# Side-chain edits in a minibinder against a Rhodobacterales DctP protein

The target is a DctP protein from Rhodobacterales, or possibly one domain of it. The site is a helical surface that mixes aromatic, aliphatic and charged side chains.

Target sequence: MLMASGYPEDNFMTVNIRMFLDEITETAEIAVDLKPNGALIPLNSIKGAVQKGQVQLGEVRLGVHANEEPMLDLAGVPFVAPDYPTVWLLKDMQKDYVSDWFDSQGLVLLYQAPWPGAGFYTKGPMDSLEAIQGKRLRIPNTPIQSMGNLMGYNAVLLPFAEVPQAFSTGLIDAMFTSPQTGIDIQAWDHTDHFTYVGASLATNAVFMNRRAFDALTPDQQTAVRTAAARAELRGWEMSAAATEAQIVSLREQGMTIGTLPEDIAAKLDEIAPQLVQDWLNIASPEAAEVYHRYQALR

Starting binder, 72 residues: MKYGWRAFIFAQKYPDVKNLEELKKEAKKFYKELAEVTDFVDFSEEEFEKIFKEVKWEDLEELIERLRRFSR

Modelled complex:
Amino acid sequence: MLMASGYPEDNFMTVNIRMFLDEITETAEIAVDLKPNGALIPLNSIKGAVQKGQVQLGEVRLGVHANEEPMLDLAGVPFVAPDYPTVWLLKDMQKDYVSDWFDSQGLVLLYQAPWPGAGFYTKGPMDSLEAIQGKRLRIPNTPIQSMGNLMGYNAVLLPFAEVPQAFSTGLIDAMFTSPQTGIDIQAWDHTDHFTYVGASLATNAVFMNRRAFDALTPDQQTAVRTAAARAELRGWEMSAAATEAQIVSLREQGMTIGTLPEDIAAKLDEIAPQLVQDWLNIASPEAAEVYHRYQALR
Amino acid sequence: MKYGWRAFIFAQKYPDVKNLEELKKEAKKFYKELAEVTDFVDFSEEEFEKIFKEVKWEDLEELIERLRRFSR
Repeated sequence: MLMASGYPEDNFMTVNIRMFLDEITETAEIAVDLKPNGALIPLNSIKGAVQKGQVQLGEVRLGVHANEEPMLDLAGVPFVAPDYPTVWLLKDMQKDYVSDWFDSQGLVLLYQAPWPGAGFYTKGPMDSLEAIQGKRLRIPNTPIQSMGNLMGYNAVLLPFAEVPQAFSTGLIDAMFTSPQTGIDIQAWDHTDHFTYVGASLATNAVFMNRRAFDALTPDQQTAVRTAAARAELRGWEMSAAATEAQIVSLREQGMTIGTLPEDIAAKLDEIAPQLVQDWLNIASPEAAEVYHRYQALR
Repeated sequence: MKYGWRAFIFAQKYPDVKNLEELKKEAKKFYKELAEVTDFVDFSEEEFEKIFKEVKWEDLEELIERLRRFSR
């Protein structure tokens, strides 16, 4: 069988996938050839390729498909699930909804894993809400663009690959992204302060073509689900550990690790209900009920 | 949920354990095995003990039961 994924070999998401695949080979004689880094299929096309049976397994960031199903973007809405405990709880509360959606797509959800939370990369300290007004902030997605604009930034949506040149030409003054991305682009060449926020811990899903899963023996299906449950726990731990180590690495490269100023924190608290309300306005009644039950338990 | 979130996750994943001592044993085994096969996670006895600091078994059981009720 083939698996397509969007991230490099040394990314913890890909390391976790290889450990998952090695386990199902050892326990159930299931052979899977992983094609990572978008080399076989670009990230945005992986779900469709798995649906068509062009490959049997895939990994995507759930939010990529949020226009098909708003539930897939809930973890990406700032401050809905801003840390590892809350994103774990949200994953549990939405599990049946998301699994049923994957089933409706001819797919089997196997496991999820979270990305590290994000922070602000700035030139000089992030001193106050007034100090950030009008500065050009690179953001990775539309919910974060909304957050940036409501804070008083001019939020600029740019692909990851364009960020170093955007700093060099003066198109942006700052960026909001994970410590993983900051290390990948050597953020210390463009900025000198990092202020961790968390804000949202977006998740990846690993999933399988339904027909390919159903063609497995019952023992093989059990082995896949057992390995997937282990991969989910491992992915949470690797992500949390990677966040801590990555922040240390930024400091070792000479960046100052800052604290979010109280006036900015207060502003984010003021705008967070609007961001979640924007999501609720497009969510089905069933999706909204999952959010409300999650909020009651958190 | 802020305190002991890793202990809560382990309690969900090891449903056959009946007390905190057994849960710690399974969690320690998990971390040691993971640290042997990847550079992303290290094992430290000091850091491991922080996971279970101020954790009460009864609180974990209650949280798991609440989660099951809300998920249904």

All structures and changes in binding described here are predicted, and none is measured. Each variant is made from and compared with the parent, meaning the best design up to that point. Edits always refer to the binder.

(1) The first variant combines Q12M, R66F and F70E. In the parent, Q12 on helix 1 hydrogen-bonds to target W88 and D92. On helix 4, R66 rests against target L297, while F70 contacts target M93 and L297 and makes a backbone hydrogen bond to R293. In short, the prediction is worse binding, and the edits are dropped. The variant cannot be placed reliably on the target. Losing the glutamine's hydrogen bonds or bringing a carboxylate beside nonpolar residues could each be costly, but their effects cannot be separated.

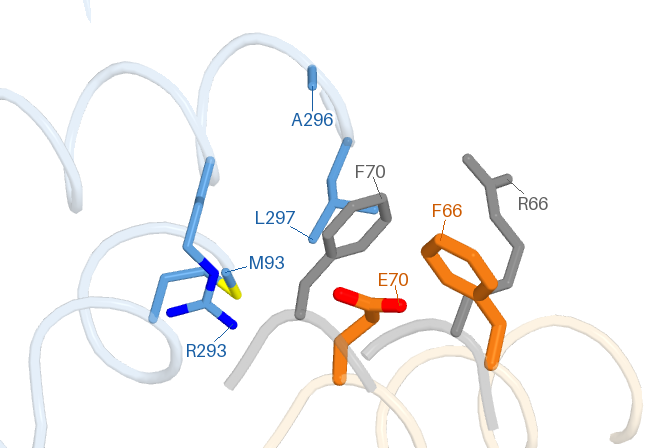
F70E and R66F are shown near target M93, R293, A296 and L297, with old side chains in gray, new ones in orange and target residues in blue. Throughout, dashed lines are the polar contacts of just the one model drawn; a bond that most other predictions lack is treated as absent in the text.

(2) F8Y adds a hydroxyl to a helix 1 ring that only grazes target W88. Should it be adopted, the target is expected to be held more weakly, so F8 stays. No dependable bound arrangement emerges, and the marginal original contact does not explain the loss.

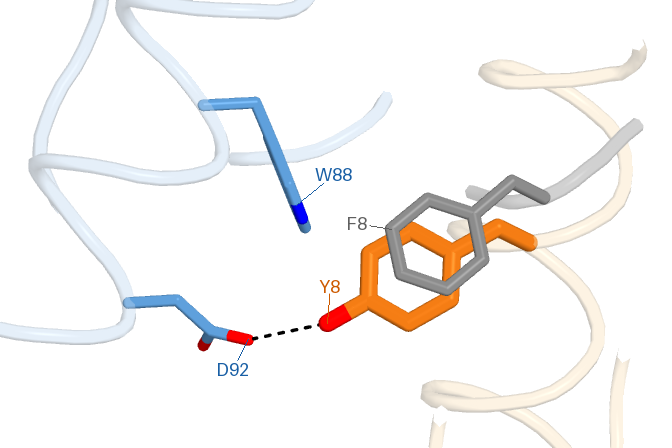
F8Y is shown with target W88 and D92.

(3) F10L replaces the helix 1 phenylalanine that lies against target L233. With this edit included, the binder is predicted to underperform the parent, which is retained. The leucine's contacts are uncertain. It is still hydrophobic, but it may cover L233 less well than the broader ring does.

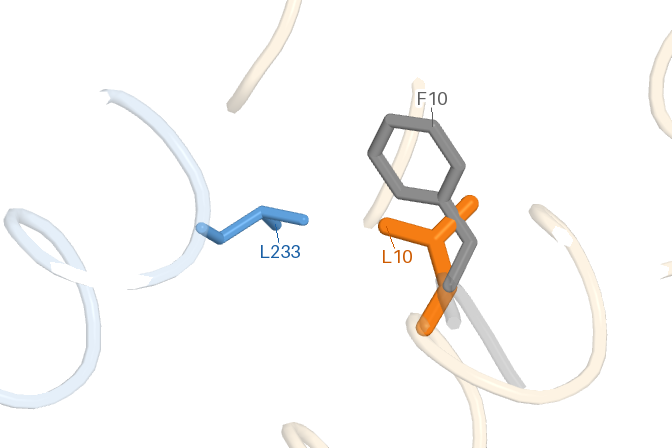
F10L is shown beside target L233.

(4) I9A trims a branched helix 1 side chain that contacts target W88. The computed verdict is likely better binding, and this variant becomes the parent. A9 still touches W88. Elsewhere, binder M1 reaches target L89, binder W5 trades target A240 for W236, and binder F40 leaves target F12 and V15 and gains A241. The smaller residue may let helix 1 settle more closely against the target's tryptophans, and alanine's preference for helices may also help.

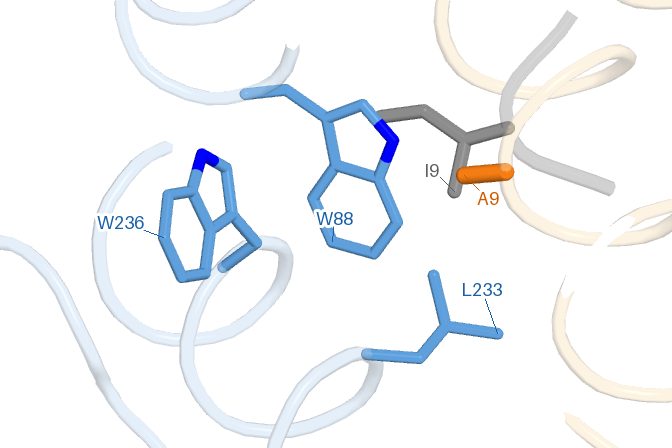
I9A is shown among target W88, L233 and W236.

(5) Q12R changes the helix 1 glutamine that hydrogen-bonds to target W88 and D92. If it is adopted, the modelled hold on the target becomes far weaker, so Q12 is kept. The variant has no trustworthy placement. Although arginine could in principle pair with D92, it is longer and its side chain cannot accept a hydrogen bond. The position probably suits a compact amide that both donates and accepts, a reading consistent with Q12M in variant 1.

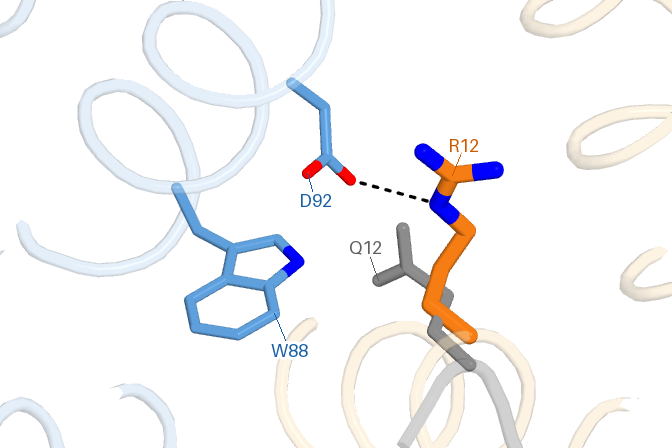
Q12R is shown with target W88 and D92.

(6) W5G removes a helix 1 indole that spans target Y84, P85, W88, W236 and E237. With glycine here, the binder is predicted to fall far behind the parent, and the edit is discarded. No bound geometry can be assigned with confidence. The likely cost is the loss of a broad buried surface, perhaps compounded by glycine loosening the helix.

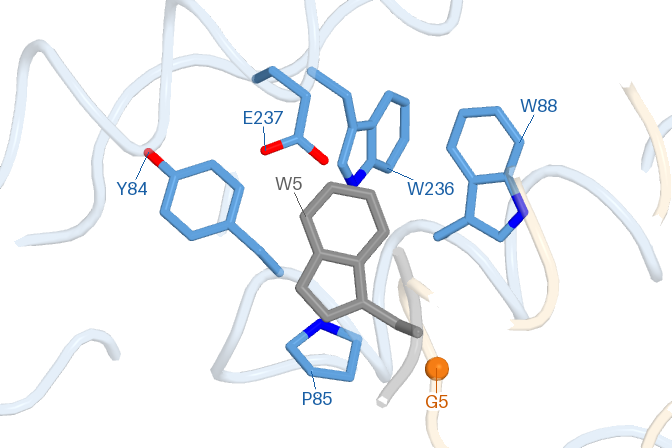
W5G is shown with target Y84, P85, W88, W236 and E237.

(7) F40Y alters a binder loop residue that sits against target M238, A241 and A242. In brief, binding is predicted to improve, and the edit joins I9A in the parent. Y40 lies across target A241, A242 and A245, while binder M1 and L67 lose their contacts with target L89 and M93, respectively. Tyrosine keeps a flat ring for covering the small alanines and adds a polar tip, which may suit a partly exposed position.

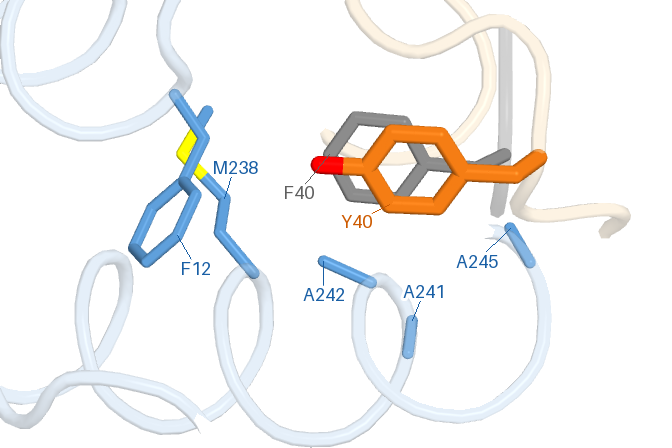
F40Y is shown with target F12, M238, A241, A242 and A245.

(8) M1I, V41F and F70A are made together. In the parent, the N-terminal M1 has no persistent target contact, loop residue V41 brushes target A241, and F70 on helix 4 contacts target M93, R293 and L297. With the set adopted, the target is expected to be held more tightly, and all three edits are carried forward. I1 just reaches target L89, F41 rests on A241, and A70 touches M93 and makes a backbone hydrogen bond to R293. Fuller coverage of A241 is a plausible contribution, although this variant alone cannot apportion the gain.

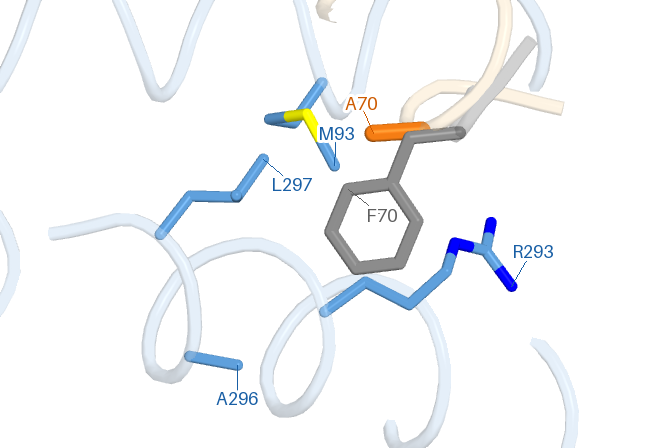
F70A is shown with target M93, R293, A296 and L297.

(9) S71R lengthens a helix 4 residue that contacts target M93. With it included, predicted binding tracks the parent closely, and S71 is retained. R71 touches both D92 and M93 of the target, while binder L67 shifts from target D92 to L89. The contacts appear to be redistributed without net benefit.

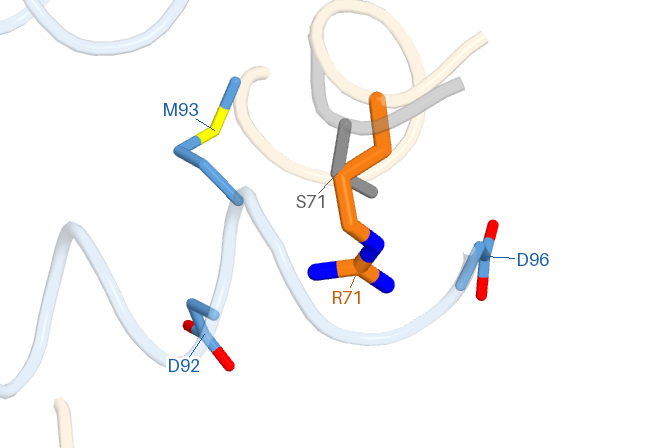
S71R is shown with target D92, M93 and D96.

(10) K13H replaces a helix 1 lysine that lies along target W88, A229 and E232, forms a salt bridge with E232, and sits near the like-charged K91. The short version is a predicted loss of binding, so K13 stays. H13 still contacts W88 and A229, but its link to E232 is a hydrogen bond. A shorter, mostly neutral histidine probably gives up more attraction to E232 than it saves in repulsion from K91.

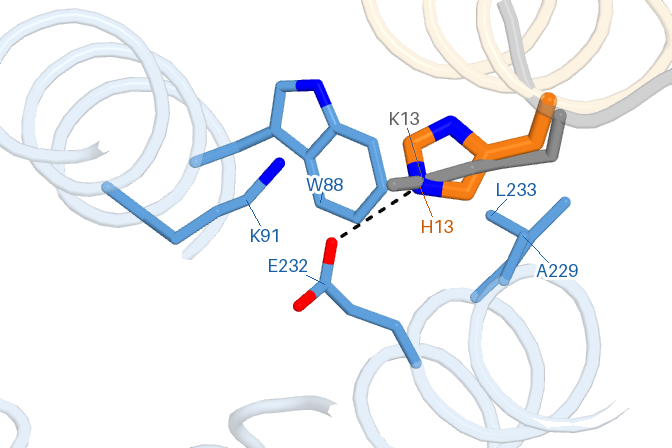
K13H is shown with target W88, K91, A229, E232 and L233.

(11) This variant carries I1M, R6Q and P15S. Binder I1 lightly touches target L89, R6 on helix 1 lies against target E237 and forms a salt bridge with it, and loop residue P15 has no lasting target contact. Should these edits be adopted, the computed hold on the target is far weaker, and none is kept. The new contacts cannot be reliably defined. Loss of the salt bridge is the most obvious suspect, but a more flexible loop or the reversion at position 1 could contribute.

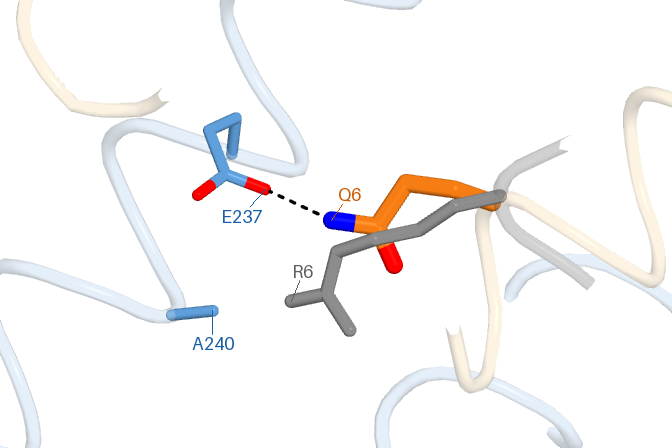
R6Q is shown with target E237 and A240.

(12) F41V returns the loop phenylalanine resting on target A241 to its starting identity. As long as valine is present, the binder is expected to underperform the parent, so F41 remains. V41 makes only glancing contact with A241. This reversion isolates one edit of variant 8 and indicates that F41 contributes, probably because its ring spans a gap that valine cannot.

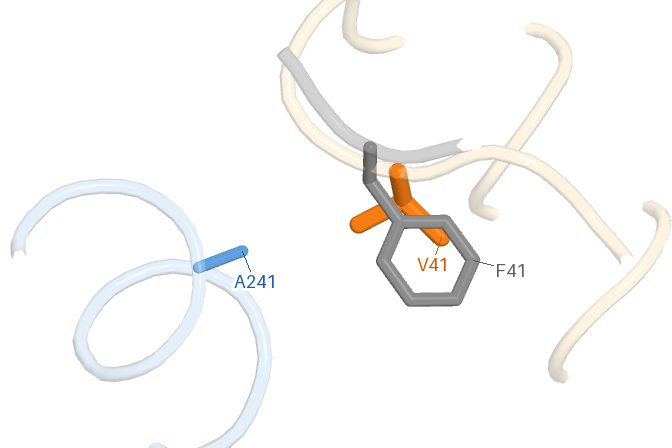
F41V is shown beside target A241.

(13) Y3F removes a hydroxyl from a residue in the binder's N-terminal loop that makes no consistent target contact. The prediction comes down to little or no change in binding, and the parent stands. F3 likewise has no steady partner on the target, which probably explains why the hydroxyl matters so little.

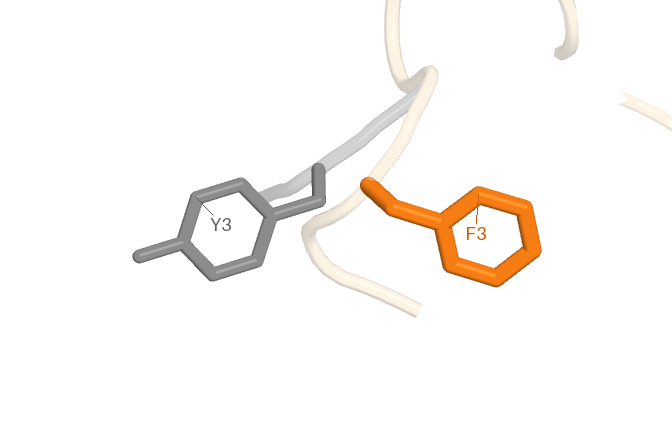
Y3F is shown with no target residue near enough to be drawn.

(14) K13H, F41V and S71R are combined. In the parent, K13 contacts target W88 and A229 and pairs with E232, F41 covers target A241, and S71 touches target M93. Were all three adopted, the target would be held far more weakly according to the prediction, so the parent is kept. H13 contacts target W88, A229 and L233 but has no bond to E232, and V41 scarcely reaches A241. R71 touches M93 and forms a salt bridge with target D92, while binder L34 and Y40 gain contacts with target R234 and F12, respectively. These additions apparently fail to offset two edits that are each unfavorable alone.

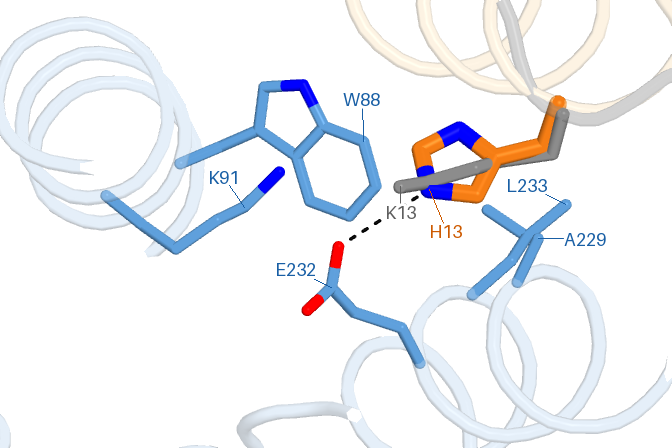
K13H in the combined variant is shown with target W88, K91, A229, E232 and L233.

The best design overall is variant 8, which carries M1I, I9A, F40Y, V41F and F70A. It is predicted to bind far better than the starting design. Its interface is modelled with confidence and includes a hydrogen bond from binder Y40 to the backbone of target M238.

Final sequence: IKYGWRAFAFAQKYPDVKNLEELKKEAKKFYKELAEVTDYFDFSEEEFEKIFKEVKWEDLEELIERLRRASR

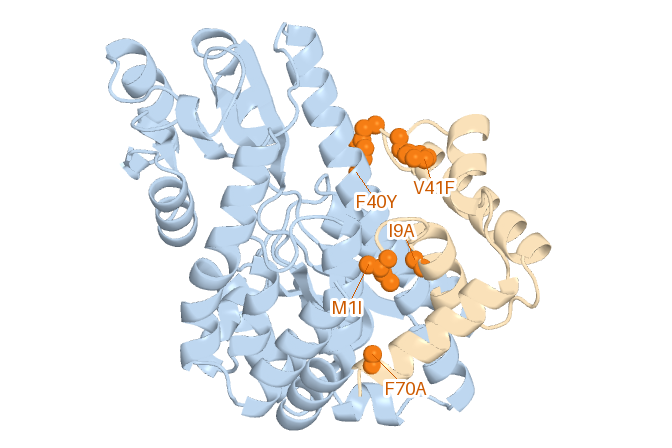
The final complex is shown with the target in pale blue, the binder in pale orange and the side chains that differ from the start as orange spheres.

Against this target, the predictions favor a binder whose helix 1 alternates bulk with clearance. It wants a large aromatic at position 5 against target P85, W88 and W236, a small residue at 9 beside W88, and phenylalanine at 10 over L233. Polar partners surround this core: glutamine at 12 for target W88 and D92, lysine at 13 for E232 and, less certainly, arginine at 6 for E237. On helix 2, binder F30 and Y31 also meet target E237, although no edit tests them.

In the binder loop, the predictions favor tyrosine at 40 and phenylalanine at 41, over the target's alanine-rich patch around A241. Helix 4 appears more permissive near target M93, accommodating alanine at 70 alongside other edits and either serine or arginine at 71. The edits to avoid most are glycine at 5 and arginine at 12, followed by tyrosine at 8, leucine at 10, histidine at 13 and valine at 41. An added salt bridge from position 71 is not expected to make up for the last two together.